# Mutating a minibinder against a DUF4363 domain-containing protein

The target was a DUF4363 domain-containing protein from a Pyrinomonadaceae bacterium.

Target sequence: MKKLLLPIALLSCLAFAGCSKDAEIESFITEFETVTQTMTSKIESGDAEGAKKVFDEKKESLKASWDGIKGARGFQVSEESKKKLMASVTKNVTALSGAVMKGAMKGGNANDMKSLLKEYQDIFKM

Starting binder sequence: SDMEEDAAELSAIILDLAGEALYAALFLFSGGDPDDDDDFDDFREIARRAYIAIAEMLDQIRRLLRSRD

Co-folded model of the target and the binder:
């Protein structure tokens, strides 16, 4: 029955239009994870200066990306993207935190790490 | 020791970071129209569990530092 197929197609179009911010959230997640994982790896290898350089090069891009998605309406974001964002934030903050604490146990650049974490936190400022 | 003080200060900064990052992600889910966010309580609980897990990890690391002194 052709009439049943038309409503289903219309609903699919509306659902697609309603998730218009999903791509921006995925873009943020990709950049955020790349930057944070690079910072984490450098801190774990004892290169705290390299980690700060990576963040300094990307911090304005990350802030701009976050600003673009923080205005999203709930209907513009799928449940899958919401779960991915929460999981990404959890995973990457945990990994960075562990790397920073292990570096502190080795007596490395503690004051630089405190400053770096405060700047990193600024990504999420509302 | 200086190491213990630095670890304590880093722990406090990390918890501020974790709370703000998780809360900001949660706020994003509730931003816009609240009637469209049926799962807010579920995401709030996920954020709470994640925060507690980070706090427990930090506490374990600090206990290890104290036992070495």
């Amino acid at each position: 029955m052709k009439k049943l197929l038309l409503p289903i197609a219309l609903l699919s179009c509306l659902a697609f239009a309603g998730c218009s911010k999903d791509a921006e959230i995925e873009s943020f997640i990709t950049e955020f994870e790349t930057v944070t994982q690079t910072m984490t790896s450098k801190i774990e290898s004892g290169d705290a200066e390299g980690a700060k350089k990576v963040f300094d090069e990307k911090k304005e891009s990350l802030k701009a990306s976050w600003d673009g998605i923080k205005g999203a309406r709930g209907f513009q974001v799928s449940e899958e993207s919401k779960k991915k964002l929460m999981a990404s934030v959890t995973k990457n903050v945990t990994a960075l935190s562990g790397a920073v604490m292990k570096g502190a146990m080795k007596g490395g650049n503690a004051n630089d790490m405190k400053s770096l974490l405060k700047e990193y936190q600024d990504i999420f400022k509302m | 020791s200086d190491m213990e003080e630095d670890a304590a200060e880093l722990s406090a900064i990390i918890l501020d970071l974790a709370g703000e990052a998780l809360y900001a992600a949660l706020f994003l889910f509730s931003g816009g129209d609240p009637d469209d966010d049926d799962d807010f309580d579920d995401f709030r609980e996920i954020a709470r569990r994640a925060y507690i897990a980070i706090a427990e990890m930090l506490d374990q690391i600090r206990r290890l530092l104290r036992s070495r002194d």

All structures and binding outcomes described here were computed, and none was measured in an experiment.

## 1. Positions 10 and 24

The first candidate changed the binder's L to V at position 10 and A to Y at position 24. L10 had packed against target V100, M113 and K114, and A24 against target W66 and F124.

The pair was predicted to bind far worse, so the starting design remained the template. No reliable binding geometry emerged. Valine may have left a gap, or tyrosine may have been too bulky.

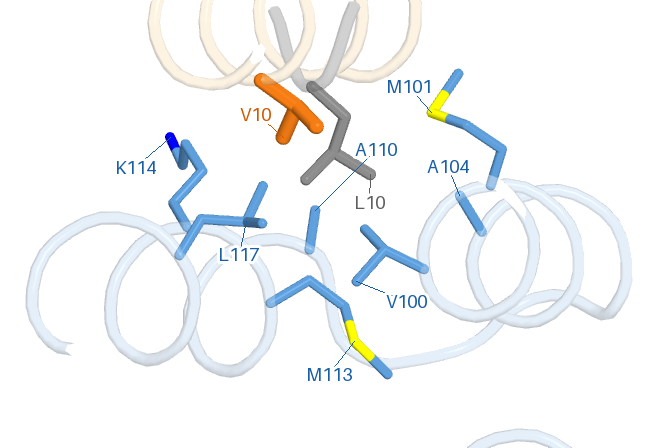
L to V at position 10, with the old side chain gray, the new one orange and target residues, including V100, M113 and K114, blue. In every panel, a dashed line is a polar contact in that particular model; the text follows the consensus of the predictions, so the two can differ.

## 2. Positions 28 and 47

L to F at position 28 came with A to G at position 47. In the binder's loop, L28 had touched target I69 and K70, while A47 in helix 2 had met target M86.

These mutations were computed to be unfavorable and were dropped. F28 traded target I69 for M126, and G47 only grazed M86. Poorer packing or glycine's weak helix propensity could have been responsible.

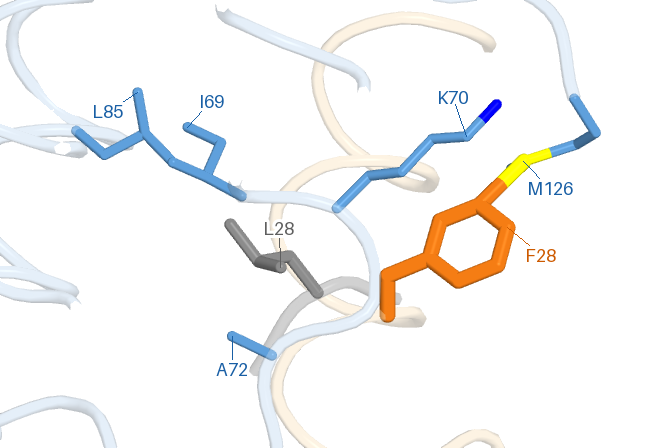
L to F at position 28, beside target I69, K70 and M126.

## 3. Positions 14 and 28

Next came I to L at position 14 and L to I at position 28. I14 had rested on target S97, M101 and L117, and L28 on target I69 and K70.

The exchange was expected to enhance affinity, and both mutations entered the template. Each residue kept its partners, with L14 adding target V100 and I28 adding target W66. Binder I54 also reached target T94. Different branching probably improved the fit at unchanged size, though neither mutation was tested alone.

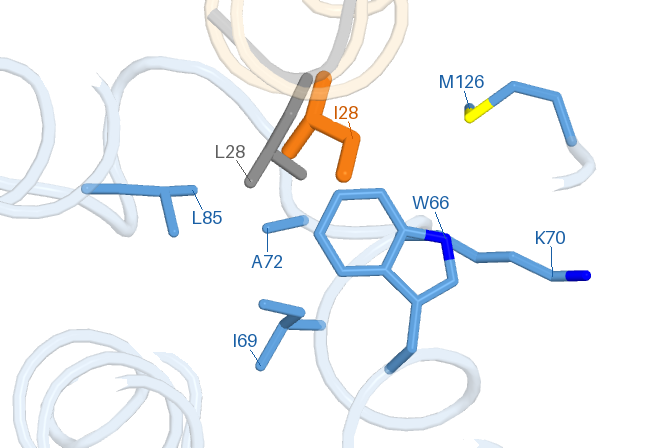
L to I at position 28, beside target W66, I69 and K70.

## 4. Position 27

This candidate changed F to H at position 27, where the phenyl ring had only brushed target M126.

It was predicted to bind better and became the template. H27 was equally peripheral, so its own contacts did not explain the gain. Elsewhere, binder L17 reached target L117 and binder F29 formed a backbone hydrogen bond with target G74, suggesting an indirect effect.

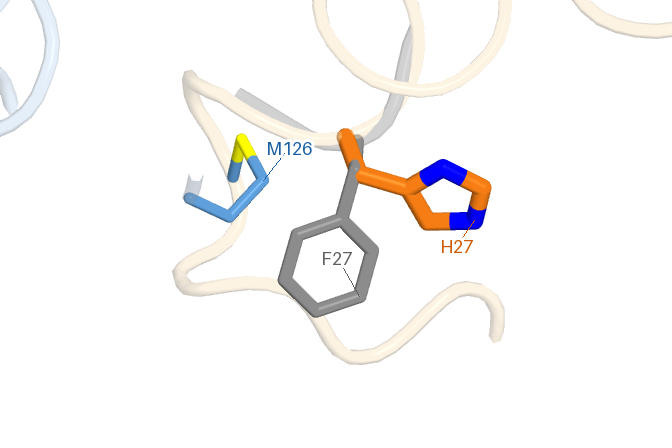
F to H at position 27, beside target M126.

## 5. Positions 10, 14, 22 and 62

The mutations were L to K at position 10, L to A at position 14, L to M at position 22 and R to W at position 62. L10 and L14 had covered the patch around target V100, L22 had grazed target M86, V89 and T90, and R62 had touched target M101.

Affinity was expected to fall sharply, and the set was discarded. The binder could not be placed reliably, plausibly because a charge and a cavity had entered the same nonpolar patch.

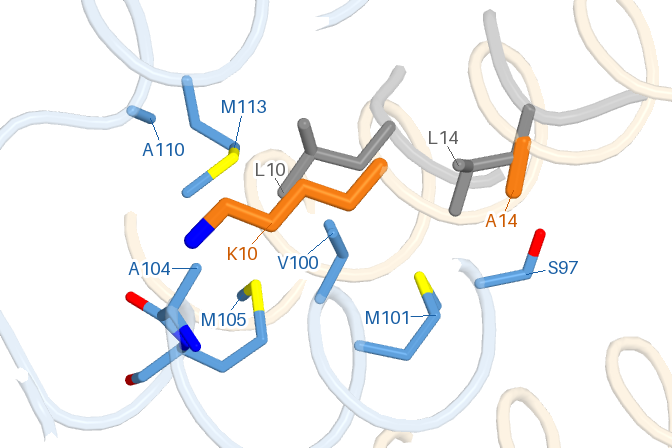
L to K at position 10 and L to A at position 14, overlaid on the earlier pose near target V100, M101 and M113.

## 6. Position 3

M to L at position 3 altered a residue that had leaned on target M105.

Predicted binding was essentially unchanged, and the template kept M3. L3 merely skimmed target A104, M105 and G107. The backbone bond between binder F29 and target G74 also disappeared, suggesting that neither it nor the original packing was essential.

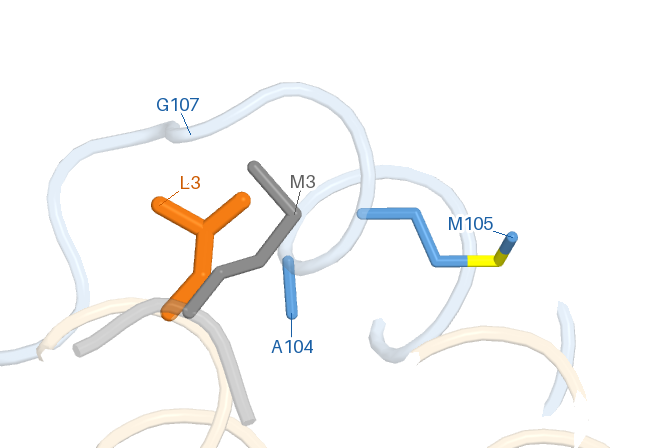
M to L at position 3, near target A104, M105 and G107.

## 7. Position 16

D to P at position 16 replaced an aspartate that had hydrogen-bonded to target Q121.

The mutation was computed to be unfavorable and was not kept. P16 scarcely reached Q121, and binder M3, S11 and L17 each lost a contact. Proline lacks a backbone NH and probably distorted helix 1, besides removing the polar side chain.

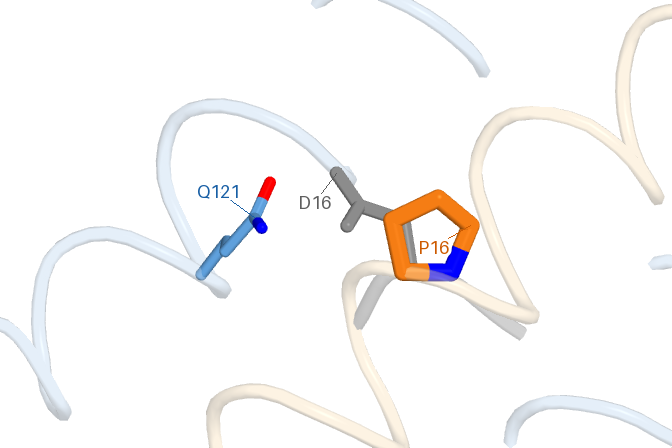
D to P at position 16, beside target Q121.

## 8. Positions 16, 21, 58 and 61

This candidate combined D to H at position 16, A to Y at position 21, L to N at position 58 and I to M at position 61. On the target, D16 had bonded to Q121, A21 had touched F124, L58 had met S97 and M101, and I61 had met M101.

It was predicted to bind much worse, leaving the template unchanged. H16 and N58 hydrogen-bonded to target Q121 and S97 respectively, M61 added target V100, and Y21 reached target F32, V89 and V93. However, binder S11 and L14 lost target M101. The bulky tyrosine may have displaced helix 1 despite making new contacts.

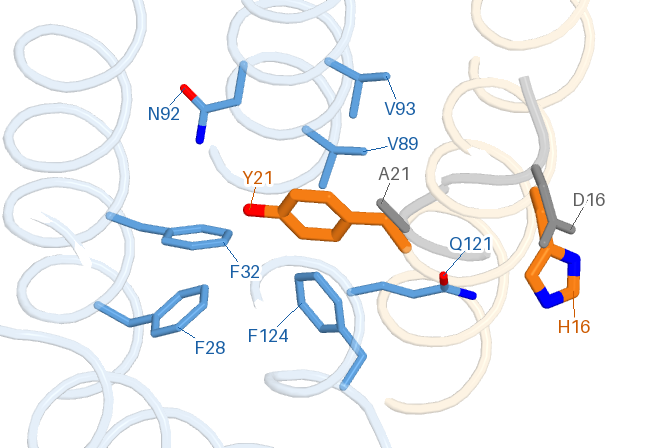
A to Y at position 21 and D to H at position 16, near target F32, V89, V93, Q121 and F124.

## 9. Position 7

A to L at position 7 enlarged a residue that had hardly reached target M101.

The change was computed to be neutral and was left out. L7 packed against target M101, A104 and M105, while binder S11 lost M101 and binder F29 lost its bond to target G74. Gains and losses may have cancelled.

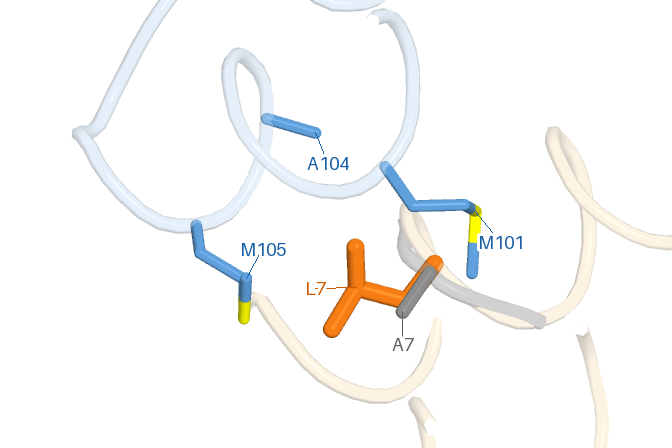
A to L at position 7, beside target M101, A104 and M105.

## 10. Positions 3 and 67

M to L at position 3 returned with S to A at position 67. M3 had touched target M105, whereas S67 had no consistent partner.

Little change in affinity was expected, and the template stood. L3 again made only glancing contacts, A67 made no lasting ones, and binder R68 picked up target M105. Both ends of the binder seemed tolerant of mild substitutions.

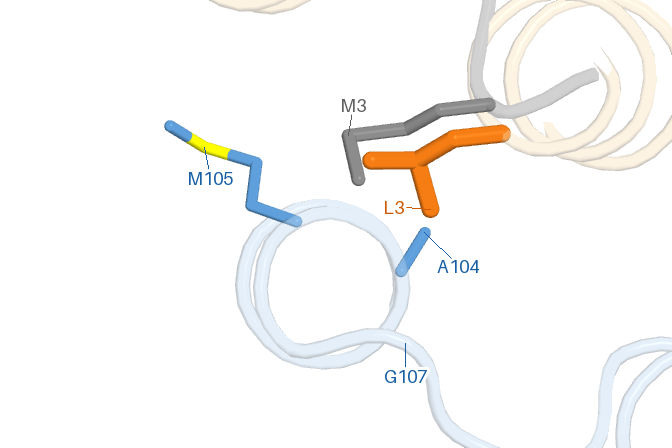
M to L at position 3, with target A104, M105 and G107.

## 11. Positions 13, 20, 21 and 25

Helix 1 received I to V at position 13, E to P at position 20, A to T at position 21 and A to V at position 25. On the target, I13 had contacted K114, L117 and K118, E20 had bonded to Q121, A21 had met F124, and A25 had met L85 and M86.

The combination was computed to be strongly unfavorable and was rejected. V13 lost target K118 and P20 lost the hydrogen bond, although T21 kept target F124 and V25 added target V89. Proline within the helix was again a likely cause, though it was not isolated.

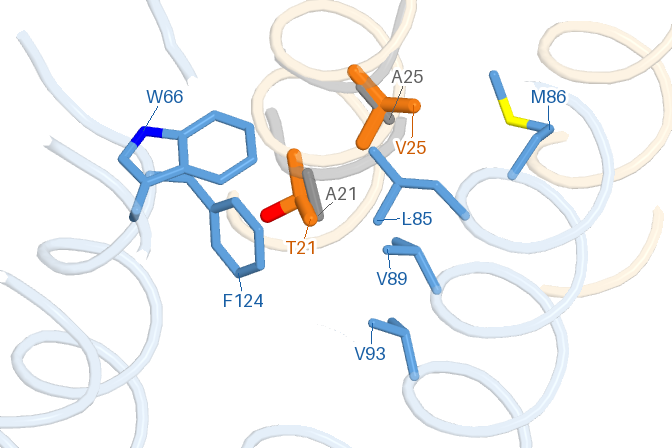
A to V at position 25 and A to T at position 21, near target L85, M86, V89 and F124.

## 12. Positions 17, 21, 29 and 50

The mutations were L to V at position 17, A to R at position 21, F to K at position 29 and A to V at position 50. L17 had contacted target V93, L117, Y120 and Q121, and F29 a pocket including target I25, V77 and L85. A21 and A50 had touched target F124 and T90 respectively.

This candidate was predicted to bind far worse and was set aside. The binder adopted another orientation, with V17, R21 and K29 disengaged and V50 against target Q121 and F124. Long, charged side chains probably did not suit the original nonpolar sites.

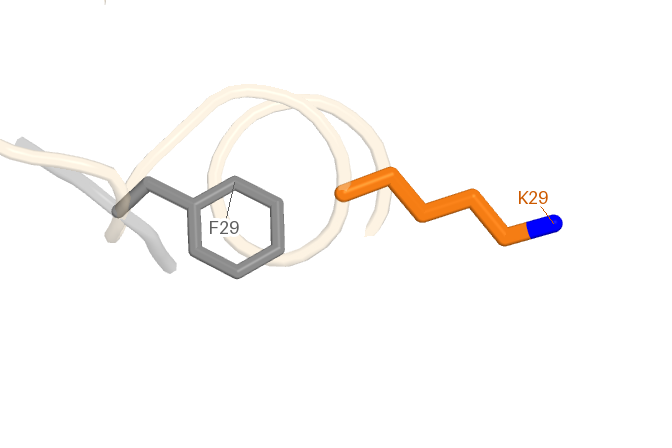
F to K at position 29, with the old binder overlaid on the new pose and no target residue near enough to draw.

## 13. Position 29

F to L at position 29 was tested alone. The ring had nestled among target I25, A72, V77, K82 and L85, with its backbone bonded to target G74.

The mutation was expected to reduce affinity greatly, so F29 stayed. L29 packed only against target K82 and M86 and lacked the backbone bond. Hydrophobicity alone seemed insufficient here, as leucine probably could not match the ring's reach.

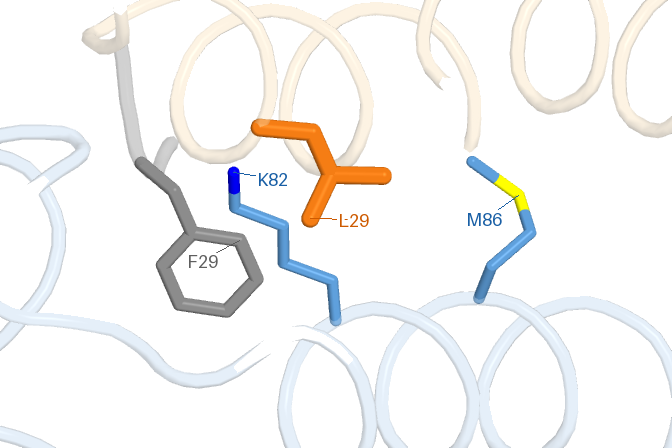
F to L at position 29, with the old binder overlaid on the new pose near target K82 and M86.

## 14. Positions 3, 6, 21 and 61

This candidate carried M to F at position 3, D to E at position 6, A to R at position 21 and I to V at position 61. The old residues had touched target M105, A110, F124 and M101 respectively.

It was computed to be highly unfavorable and was abandoned. No dependable complex emerged. Every candidate that enlarged A21 had fared badly, suggesting limited room there, although each also carried other mutations.

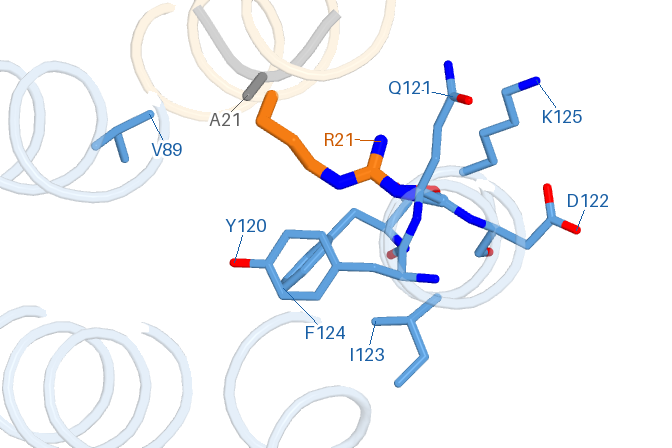
A to R at position 21, near target V89, Y120 and F124.

## 15. Positions 22, 24, 43 and 61

The changes were L to F at position 22, A to N at position 24, F to L at position 43 and I to Y at position 61. L22 had grazed target M86, V89 and T90, and A24 had touched target W66, F124 and M126. F43 had lain against target E79, K82 and K83, and I61 against target M101.

Together they were predicted to bind better, and all four joined the template. F22 packed against target V89, T90 and V93, while N24 hydrogen-bonded to the backbone of target F124. L43 exchanged target E79 for the nonpolar M86, and Y61 added target K102 and M105. Broader packing and the new hydrogen bond plausibly helped, but no single mutation could be credited.

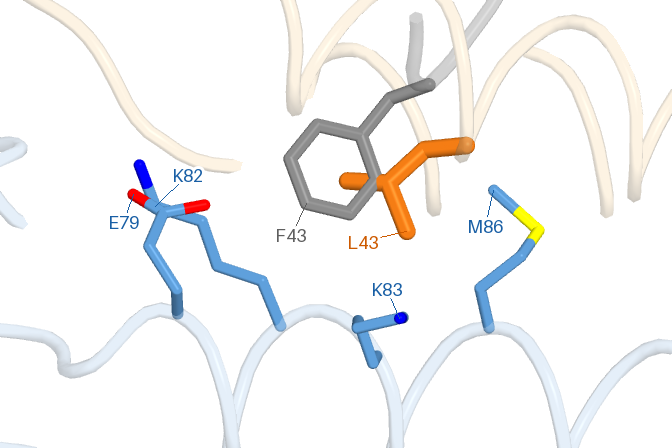
F to L at position 43, beside target E79, K82, K83 and M86.

## 16. Position 31

G to D at position 31 added a side chain where the binder's loop had skimmed target R73.

Affinity was expected to stay about level, and G31 was retained. D31 packed against R73 and hydrogen-bonded to the backbone of target G74, while binder D42 formed a salt bridge with target K83. The cost of stripping water from these groups may have offset the gains.

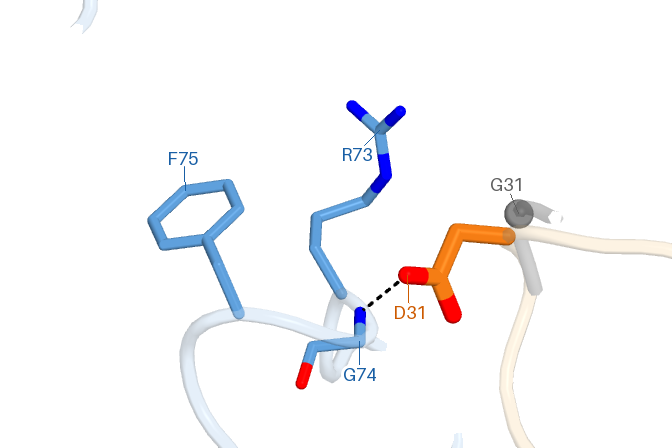
G to D at position 31, near target R73, G74 and F75.

## 17. Positions 25 and 29

A to V at position 25 accompanied F to L at position 29. A25 had touched target M86 and V89, and F29 had occupied its pocket around target I25, A72 and V77.

The pair was predicted to bind about as well as the template and was not adopted. L29 kept only target K82 and L85, but V25 added target W66 and L85. Given the large predicted loss in candidate 13, either valine compensated or the newer template depended less on the ring.

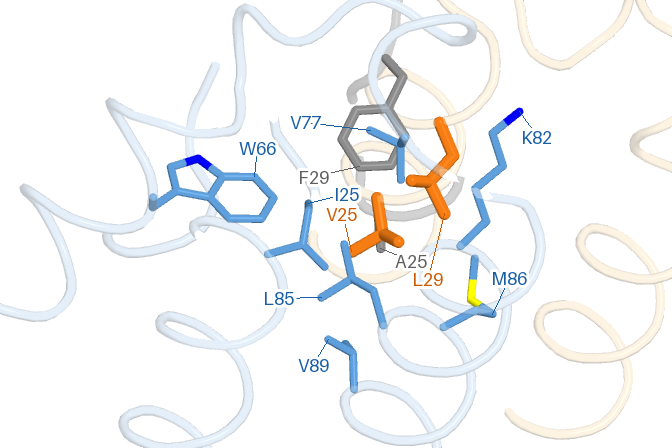
F to L at position 29 and A to V at position 25, near target W66, K82, L85 and V89.

## 18. Positions 39 and 58

D to E at position 39 was paired with L to I at position 58. D39 had sat against the similarly charged target E79, and L58 against target M101.

The result was computed to be neutral, so the template stood. Both new residues kept the same partners. These conservative swaps presumably preserved both the packing and any charge repulsion.

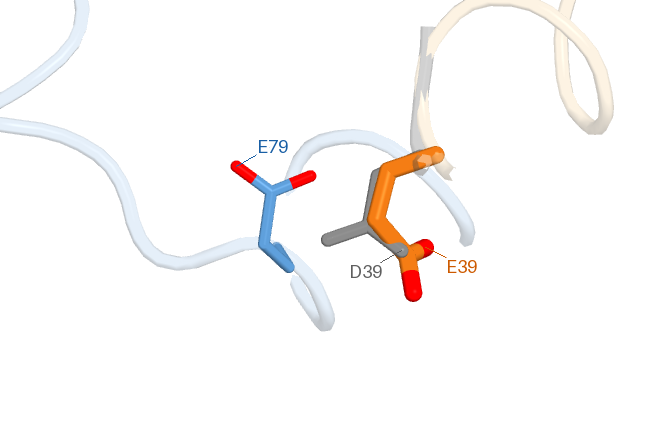
D to E at position 39, beside target E79.

## 19. Positions 14, 20, 27 and 61

This candidate combined L to H at position 14, E to N at position 20, H to I at position 27 and Y to I at position 61. On the target, L14 had contacted S97, V100, M101 and L117, E20 had bonded to Q121, H27 had brushed M126, and Y61 had covered M101, K102 and M105.

The set was expected to reduce affinity severely and was dropped. No trustworthy pose was found. Burying a polar histidine at position 14 was one plausible cause, and shortening residues 20 and 61 may have contributed.

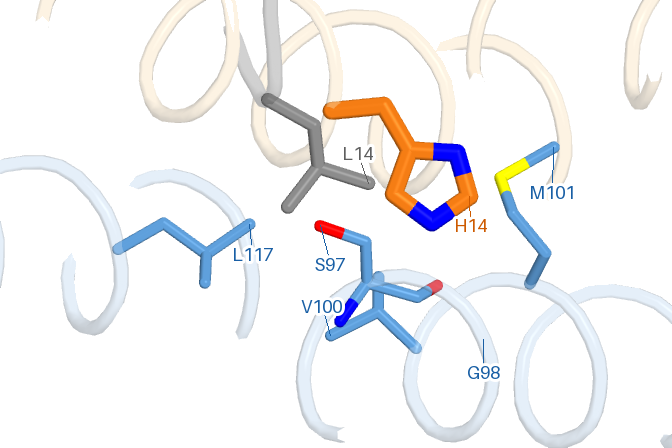
L to H at position 14, overlaid on the earlier pose near target S97, V100, M101 and L117.

## The resulting design and what the target favored

Candidate 15, which also carried the mutations from candidates 3 and 4, was the best design and was predicted to bind far better than the start.

Final binder sequence: SDMEEDAAELSAILLDLAGEAFYNALHIFSGGDPDDDDDFDDLREIARRAYIAIAEMLDQYRRLLRSRD

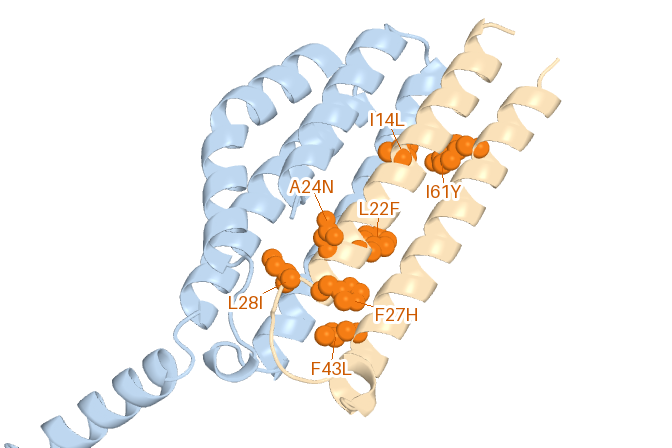
The final complex, with the target pale blue, the binder pale orange and side chains that differ from the start as orange spheres.

The predictions favored an aliphatic stripe on helix 1, with L10, I13, L14 and L17 covering the surface around target V93, V100, M113 and L117. Beside it, they favored hydrogen-bonding residues: D16 and E20 for target Q121, and N24 for the backbone of target F124. Position 21 appeared to need a small side chain, while position 22 accommodated an aromatic ring.

Around the loop, the preferred binder residues were histidine at 27, isoleucine at 28 against target W66, and phenylalanine at 29, although leucine was tolerated there alongside V25 in the final template. On helix 2, the favored design placed L43 against target M86 and Y61 across target M101 and M105.

The predictions argued against proline within helix 1 and, less directly, against bulk at position 21 or charged and polar residues at positions 10, 14 and 29. Extra contacts at positions 7 and 31 brought no computed benefit.